Designing a minibinder for ribonuclease P protein component 4

A histidine, whose ring can both pack against side chains and form hydrogen bonds, sits at the binding site on this target, ribonuclease P protein component 4 from Thermoplasmata. The binder is a 63-residue helical minibinder. All structures here are computed, and every verdict on binding is a prediction drawn from them, not a measurement.

Target: MSKRKISKKMIQIITQKRIRTLFSLAESKVKQKDITLANRYIIHARNLSMKNVSPIPHDLKHKYCKYCYSYLYPQLTCRIRINHGRIIKQCFHCKKITRIPLK

Starting design: SEEELEELMKRLEEAMKELEELMKLAEKGDEATYDASMDVLDRIYRIRREYRKAKKREKKKKQ

The two are predicted to dock like this:
Amino acid sequence: MSKRKISKKMIQIITQKRIRTLFSLAESKVKQKDITLANRYIIHARNLSMKNVSPIPHDLKHKYCKYCYSYLYPQLTCRIRINHGRIIKQCFHCKKITRIPLK
Amino acid sequence: SEEELEELMKRLEEAMKELEELMKLAEKGDEATYDASMDVLDRIYRIRREYRKAKKREKKKKQ
């Protein structure tokens, strides 16, 4: 017998696992230089996050551009610099810059 | 504790120096450093998150 309804907790668990799988696939594809497919996996993870109201984990948020949702891989899809105790990330796709303080 | 915050900041500064060196090597076209750079960046974000949590706990203790 299957369950008659799925709890909110179970939906969150399943969604979080799927998000992490999509990020792992994106990394694999970006290493193979398939940037287009890597970005499709990130867009899928974003859509799933919004659909199920299940935030992308904090440890994954630095891995994509918050403006265009491209997968960010240092020196391949973004430039990383360190300036005045901040990480400076420039996305190669949209050219926008994110500044991240250490503090 | 303040000892925890100091240790986390020291680790963070060390990782930042490591990332800076990897970025210099990567600019010379050493593709082996791309994966290492991503690993160090992941570690930096993890330590930064730990630092912010510890700082938040210290702030609550003073209220």

Labels such as H62, that histidine, always mean target residues, while binder residues go by position. Binder positions 9 to 27 lie in its first helix, and 31 to 55 in its second. Each variant is made from, and compared with, the best design so far.

1. Problem: M to N at position 23 replaces a contact with Q75 and I80, and Y to F at position 45 changes a ring lying against H62 and I100. Is tighter binding predicted? Solution: Yes, and both replacements are kept. The asparagine hydrogen-bonds to Q75 and the I80 backbone, while the phenylalanine adds I87, plausibly suiting these isoleucines better without a hydroxyl. Either could be responsible.

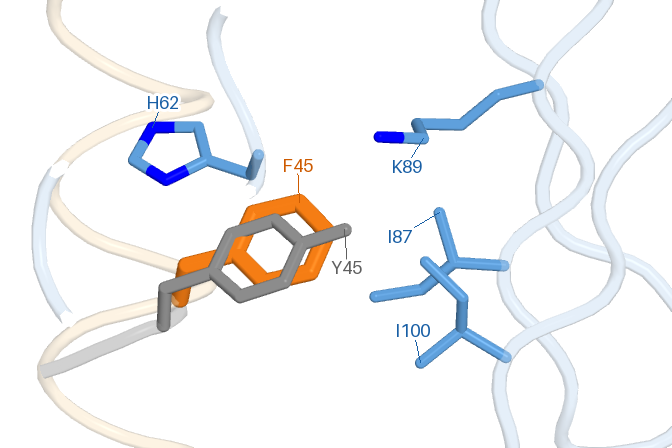
Y to F at position 45 near H62, I87 and I100, with the old side chain gray, the new orange and target residues blue. Each close-up shows one of several predicted models, with close polar atoms joined by dashes; the description keeps to bonds found in a majority of the models.

2. Problem: L to A at position 12 shortens a contact with L102, and F to L at position 45 removes the ring touching H62, I87 and I100. Should we expect binding to rise, hold or fall? Solution: It likely falls. Alanine still meets L102, but leucine misses I87; smaller side chains may bury less surface.

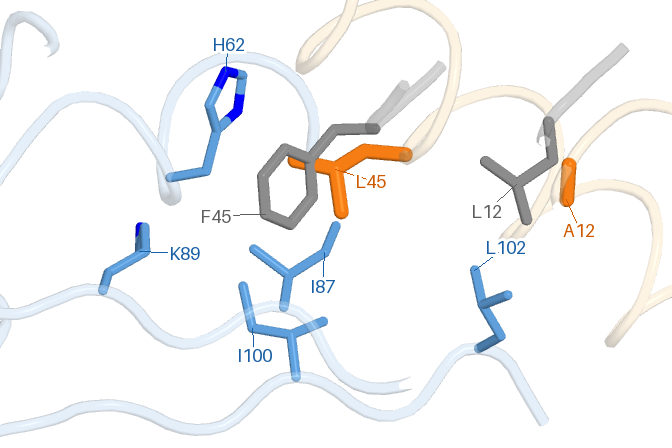
The replacements at positions 12 and 45, with H62, I87, I100 and L102.

3. Problem: M to E at position 38 alters packing against K63, Y73 and P74. D to F at position 42 replaces a hydrogen bond to H62 and a salt bridge to K63. Bad news? Solution: Yes, predicted binding suffers. The glutamate bonds to Y71 but nears the like-charged E27, and phenylalanine merely rests against H62 and K63. Both changes may be electrostatically costly.

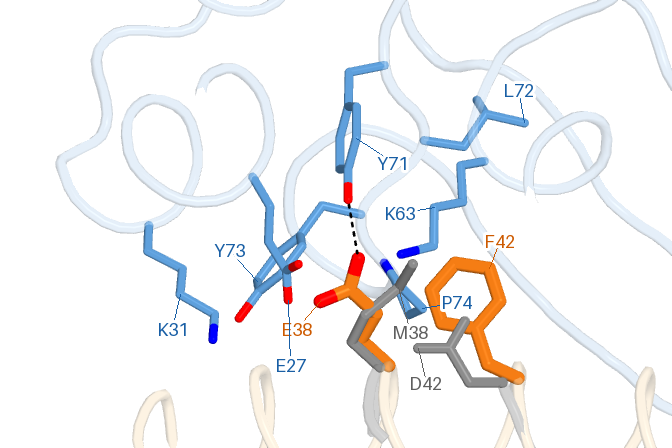
The replacements at positions 38 and 42, with E27, K63, Y71 and Y73.

4. Problem: D to L at position 42 changes the partner of H62 and K63, and F to V at position 45 changes that of H62, I87 and I100. What is the expected effect? Solution: Much weaker binding. Leucine touches only D59 and valine only H62, so polar bonds and hydrophobic packing disappear together, probably compounding the loss.

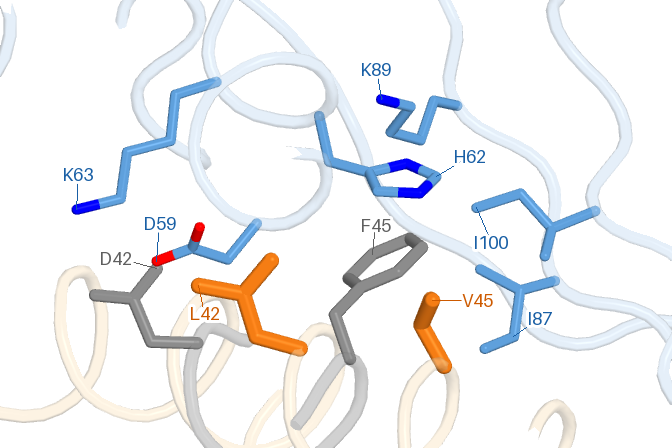
The replacements at positions 42 and 45, with D59, H62, K63 and I100.

5. Problem: Y to D at position 34 replaces a ring on Q75 and L76, while F to V at position 45 replaces the ring on H62, I87 and I100. Does the model predict tighter binding? Solution: No, far weaker. Aspartate forms a salt bridge with K33, but position 31 loses its own, and valine misses both isoleucines. Traded charge pairs apparently cannot repay lost packing.

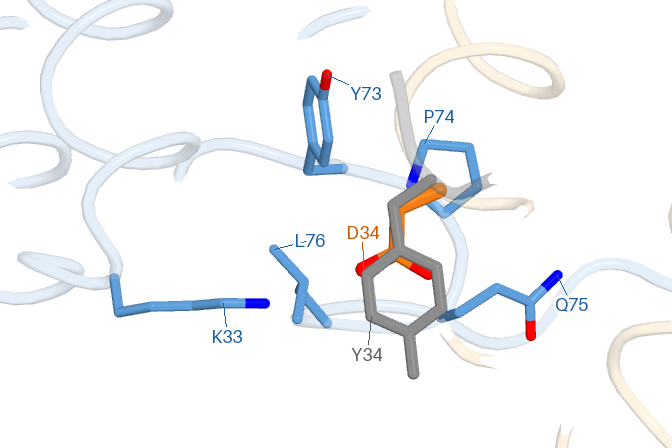
Y to D at position 34, with K33, Y73, Q75 and L76.

6. Problem: E to D at position 31 shortens the acid paired with K33, and F to R at position 45 puts a charge where the ring meets H62, I87 and I100. Is a gain, a loss or neither expected? Solution: A large loss. The K33 bridge survives, but arginine leaves the isoleucines for D59 and H62. Position 42 also loses its K63 bridge, perhaps disturbed by the new positive charge.

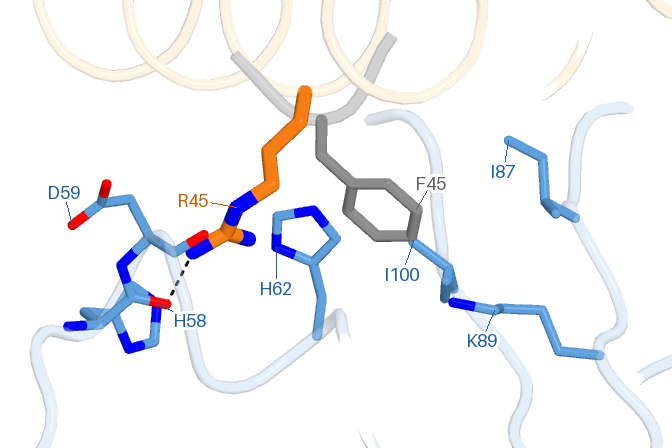
F to R at position 45, with D59, H62, I87 and I100.

7. Problem: E to F at position 31 replaces the partner of K33. R to T at position 48 changes a residue touching I100, L102 and the P101 backbone, and R to S at position 49 one touching D59. Is this trouble? Solution: Yes, predicted binding drops sharply. Of these contacts only L102 remains, and position 52 loses its bond to the K103 backbone. Lost reach and charge pairing are plausible causes.

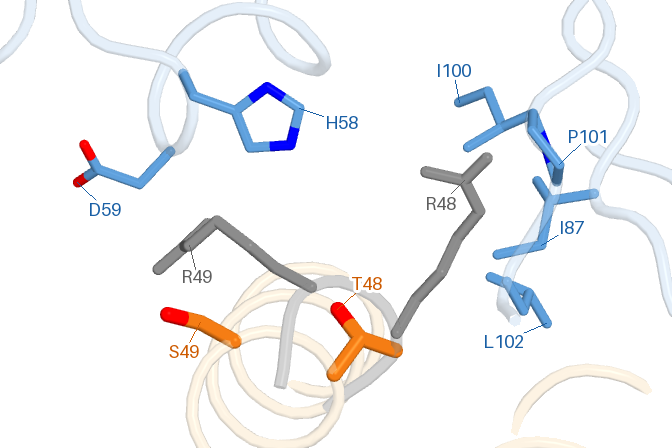
The replacements at positions 48 and 49, with D59, I100, P101 and L102.

8. Problem: D to E at position 35 lengthens an acid touching K31 and bonded to Y73. S to M at position 37 enlarges a contact with P74, and K to R at position 55 alters one grazing K103. What effect is expected? Solution: Stronger binding, so all three carry forward. Glutamate trades the Y73 bond for a K31 salt bridge, methionine adds Q75 and I80, and arginine stays marginal. The added packing may help, though no replacement is isolated.

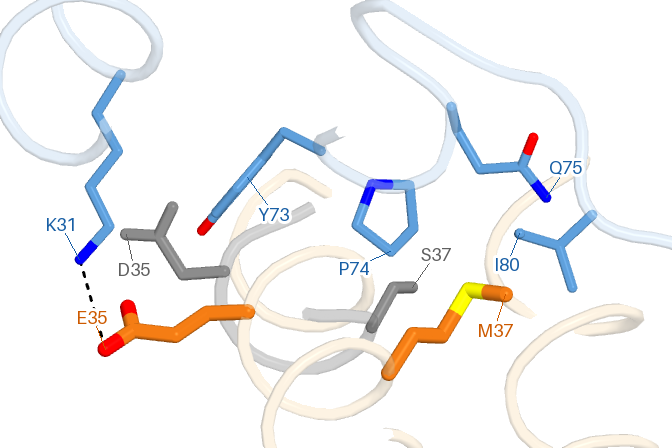
The replacements at positions 35 and 37, with K31, Y73, P74 and I80.

9. Problem: R to Q at position 11 and D to S at loop position 30 change residues without lasting target contacts, while E to K at position 20 reverses a charge beside I82. Is tighter binding predicted? Solution: No, it is essentially unchanged, and the variant is set aside. Lysine also lies against I82, suggesting that this contact depends little on charge.

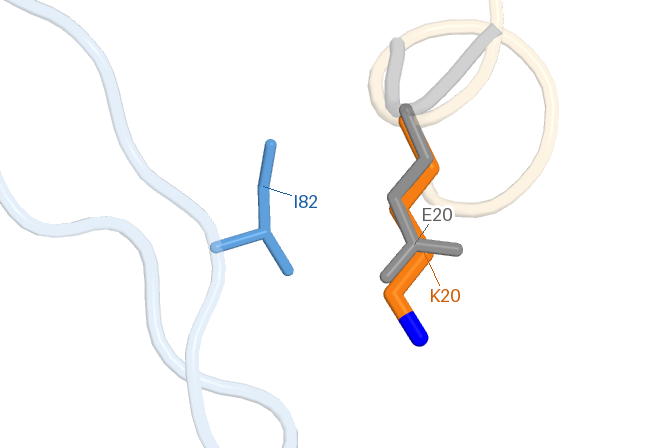
E to K at position 20, beside I82.

10. Problem: M to L at position 16 alters packing on I82, I87 and L102. E to I at position 35 replaces the acid paired with K31, and F to N at position 45 the ring on H62, I87 and I100. Which way should binding move? Solution: Steeply down, by prediction. Leucine swaps I82 for G85, isoleucine only brushes K31 and Y73, and asparagine keeps just H62. These losses may add up.

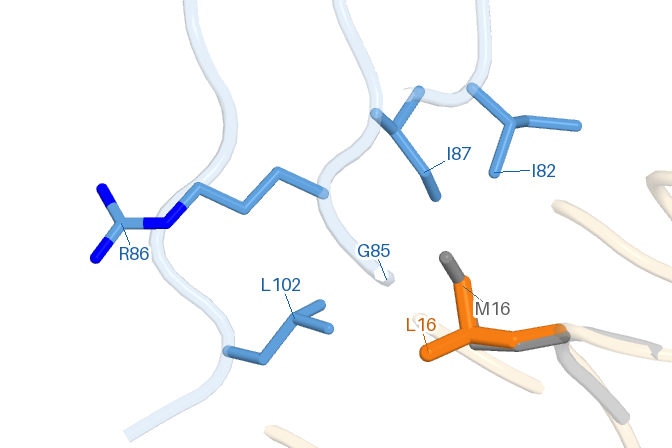
M to L at position 16, with I82, G85, I87 and L102.

11. Problem: N to F at position 23 replaces hydrogen bonds to Q75 and the I80 backbone, and D to M at position 42 replaces the bonds to H62 and K63. Bad news? Solution: Yes, modelled binding suffers. Phenylalanine lies along I80, R81 and I82, and methionine against K63, but this packing seems a poor exchange for polar bonds.

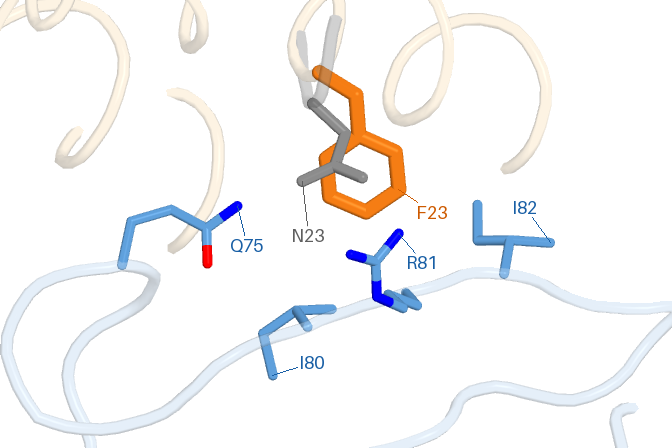
N to F at position 23, with Q75, I80, R81 and I82.

12. Problem: E to D at position 35 shortens the partner of K31, and M to Q at position 38 changes a residue against K63, Y71, Y73 and P74. What is the expected effect? Solution: Next to none, so neither is kept. Aspartate retains the salt bridge and bonds to Y73. Glutamine holds Y73 and P74 and bonds to E27, perhaps offsetting its reduced packing.

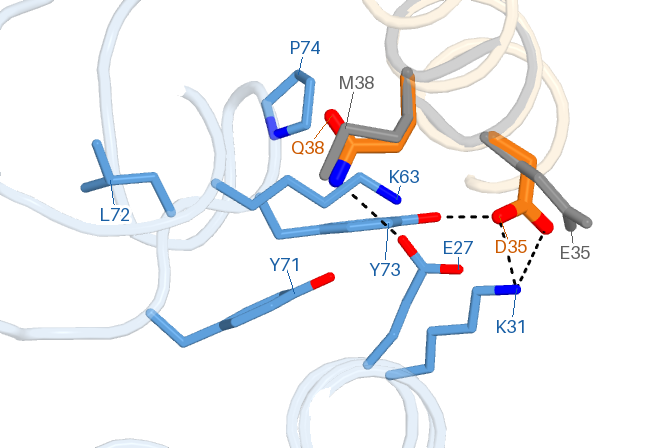
The replacements at positions 35 and 38, with E27, K31, Y73 and P74.

13. Problem: E to R at position 31 reverses the charge facing K33, and D to Q at position 42 neutralizes the partner of H62 and K63. Is binding predicted to tighten? Solution: No, it weakens. Both new side chains barely reach the target and both salt bridges vanish, suggesting that these lysines favor acids.

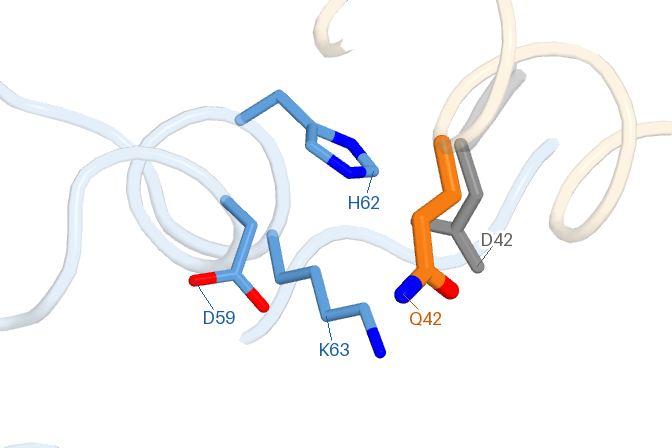
D to Q at position 42, with D59, H62 and K63.

14. Problem: E to S at position 35 removes the acid paired with K31, and M to V at position 38 shrinks the residue against K63, Y71, Y73 and P74. Should binding rise, hold or fall? Solution: It likely holds, and the best design so far stands. Serine makes only glancing contact, while valine retains Y73 and P74. The K31 bridge therefore looks dispensable.

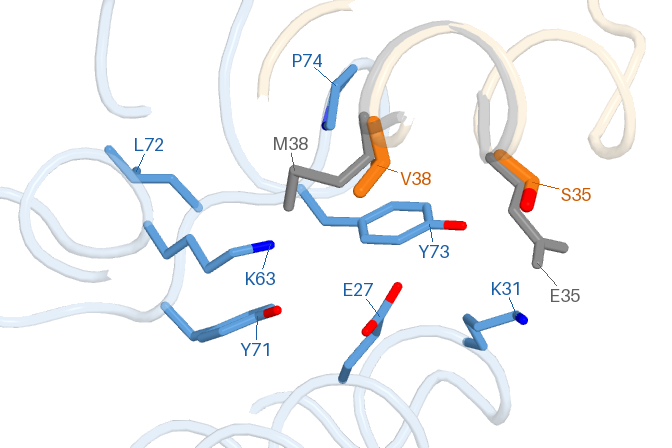
The replacements at positions 35 and 38, with K31, K63, Y73 and P74.

15. Problem: L to W at position 12 enlarges the contact with L102, and F to N at position 45 replaces the ring on H62, I87 and I100. Is this trouble? Solution: No, the prediction is neutral, and neither is adopted. Asparagine again touches only H62, while tryptophan covers P101 and L102. That may compensate, or the ring may matter less than it seemed.

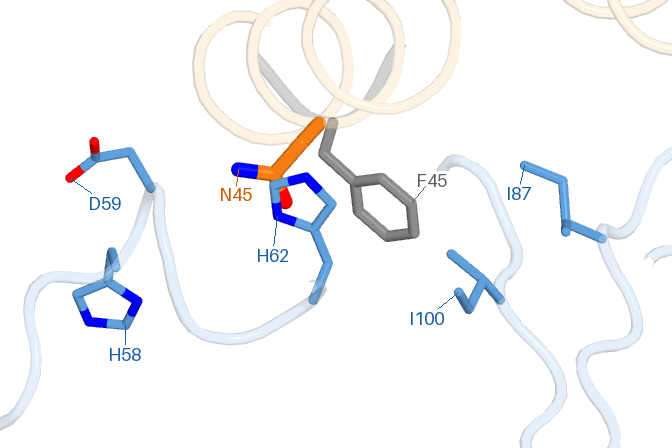
F to N at position 45, with H62, I87 and I100.

16. Problem: T to A at position 33 changes a residue with no persistent target contact, and Y to M at position 34 changes one resting on Q75 and L76. What effect is expected? Solution: Stronger binding, and both are kept. Methionine adds Y73, perhaps through its flexibility, although position 23 loses its Q75 bond. Alanine remains out of contact but might steady the helix.

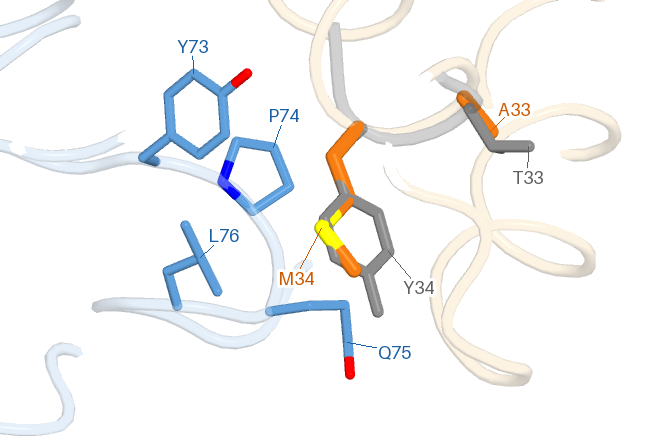
The replacements at positions 33 and 34, with Y73, Q75 and L76.

17. Problem: E to L at position 27 changes a residue skimming Q75, R79 and I80, and M to F at position 37 changes one packed against P74 and I80. Is tighter binding predicted? Solution: No, far weaker. Leucine meets Q75 and phenylalanine keeps both partners, yet position 23 loses its hold on I80, including the backbone bond. The rigid ring may crowd its neighbors.

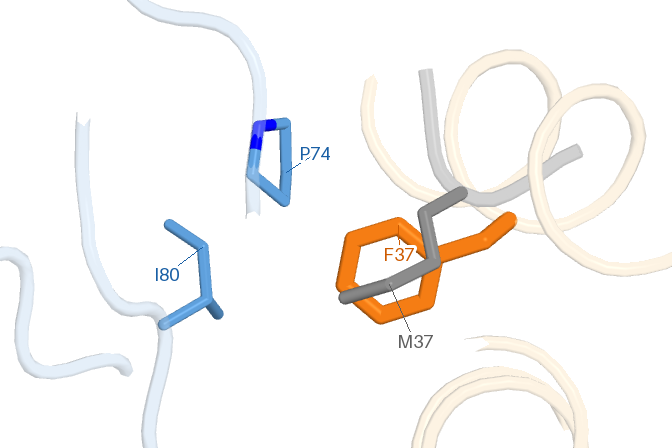
M to F at position 37, with P74 and I80.

18. Problem: L to F at position 19 enlarges a contact with I82 and I87. R to Q at position 48 alters the partner of I100, P101 and L102, and R to P at position 49 that of H58. Is a gain, a loss or neither expected? Solution: A loss. Phenylalanine swaps I87 for I80, which position 23 releases, and glutamine drops I100. Proline still touches H58 but may strain the helix.

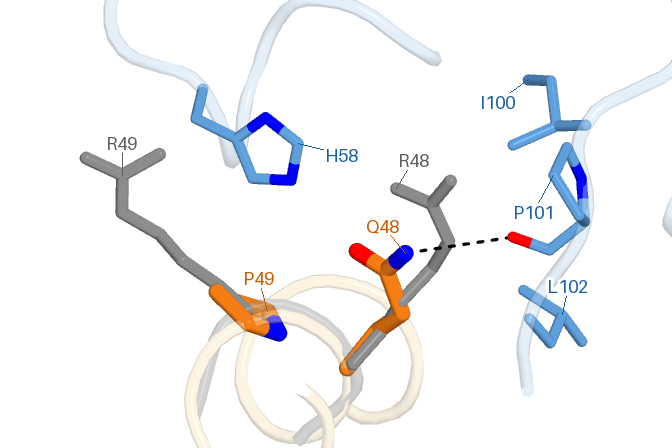
The replacements at positions 48 and 49, with H58, I100, P101 and L102.

19. Problem: M to W at position 9 enlarges a contact with K103, and L to V at position 12 shrinks one with L102. Bad news? Solution: No, predicted binding barely moves, and neither is kept. Tryptophan adds L102 and valine retains it, suggesting that this edge accepts varied nonpolar shapes.

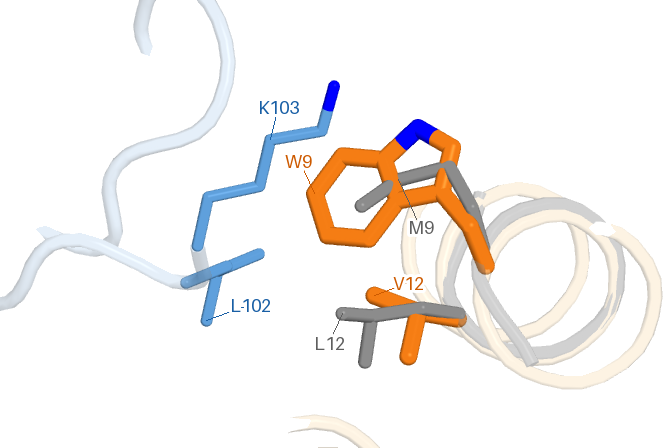
The replacements at positions 9 and 12, with L102 and K103.

The best design overall is variant 16, which includes the replacements from variants 1 and 8. Its interface is modelled with confidence, and it is predicted to bind far better than the start.

Final design: SEEELEELMKRLEEAMKELEELNKLAEKGDEAAMEAMMDVLDRIFRIRREYRKARKREKKKKQ

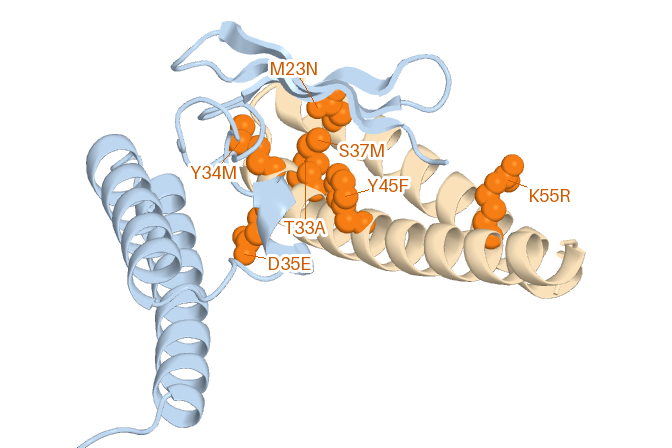
The final complex, with the target pale blue, the binder pale orange and side chains that differ from the start as orange spheres.

Because replacements always came in groups, the preferences of single positions are inferences. The predictions favor nonpolar cover for I82, I87 and L102 from positions 12, 16 and 19, and flexible methionines at positions 34 and 37 over Y73 to L76 and I80. They favor asparagine at position 23 for the I80 backbone, acids at positions 31 and 42 for K33 and for H62 and K63, and arginine at position 48 along I100 to L102. Phenylalanine at position 45 spans H62, I87 and I100; variants without it fare worse, except the one with tryptophan at position 12.

Positions 9, 20, 35 and 38 appear more forgiving. The predictions argue against removing the acid at position 42, placing an acid near E27, putting a ring at position 37 or introducing proline into the second helix.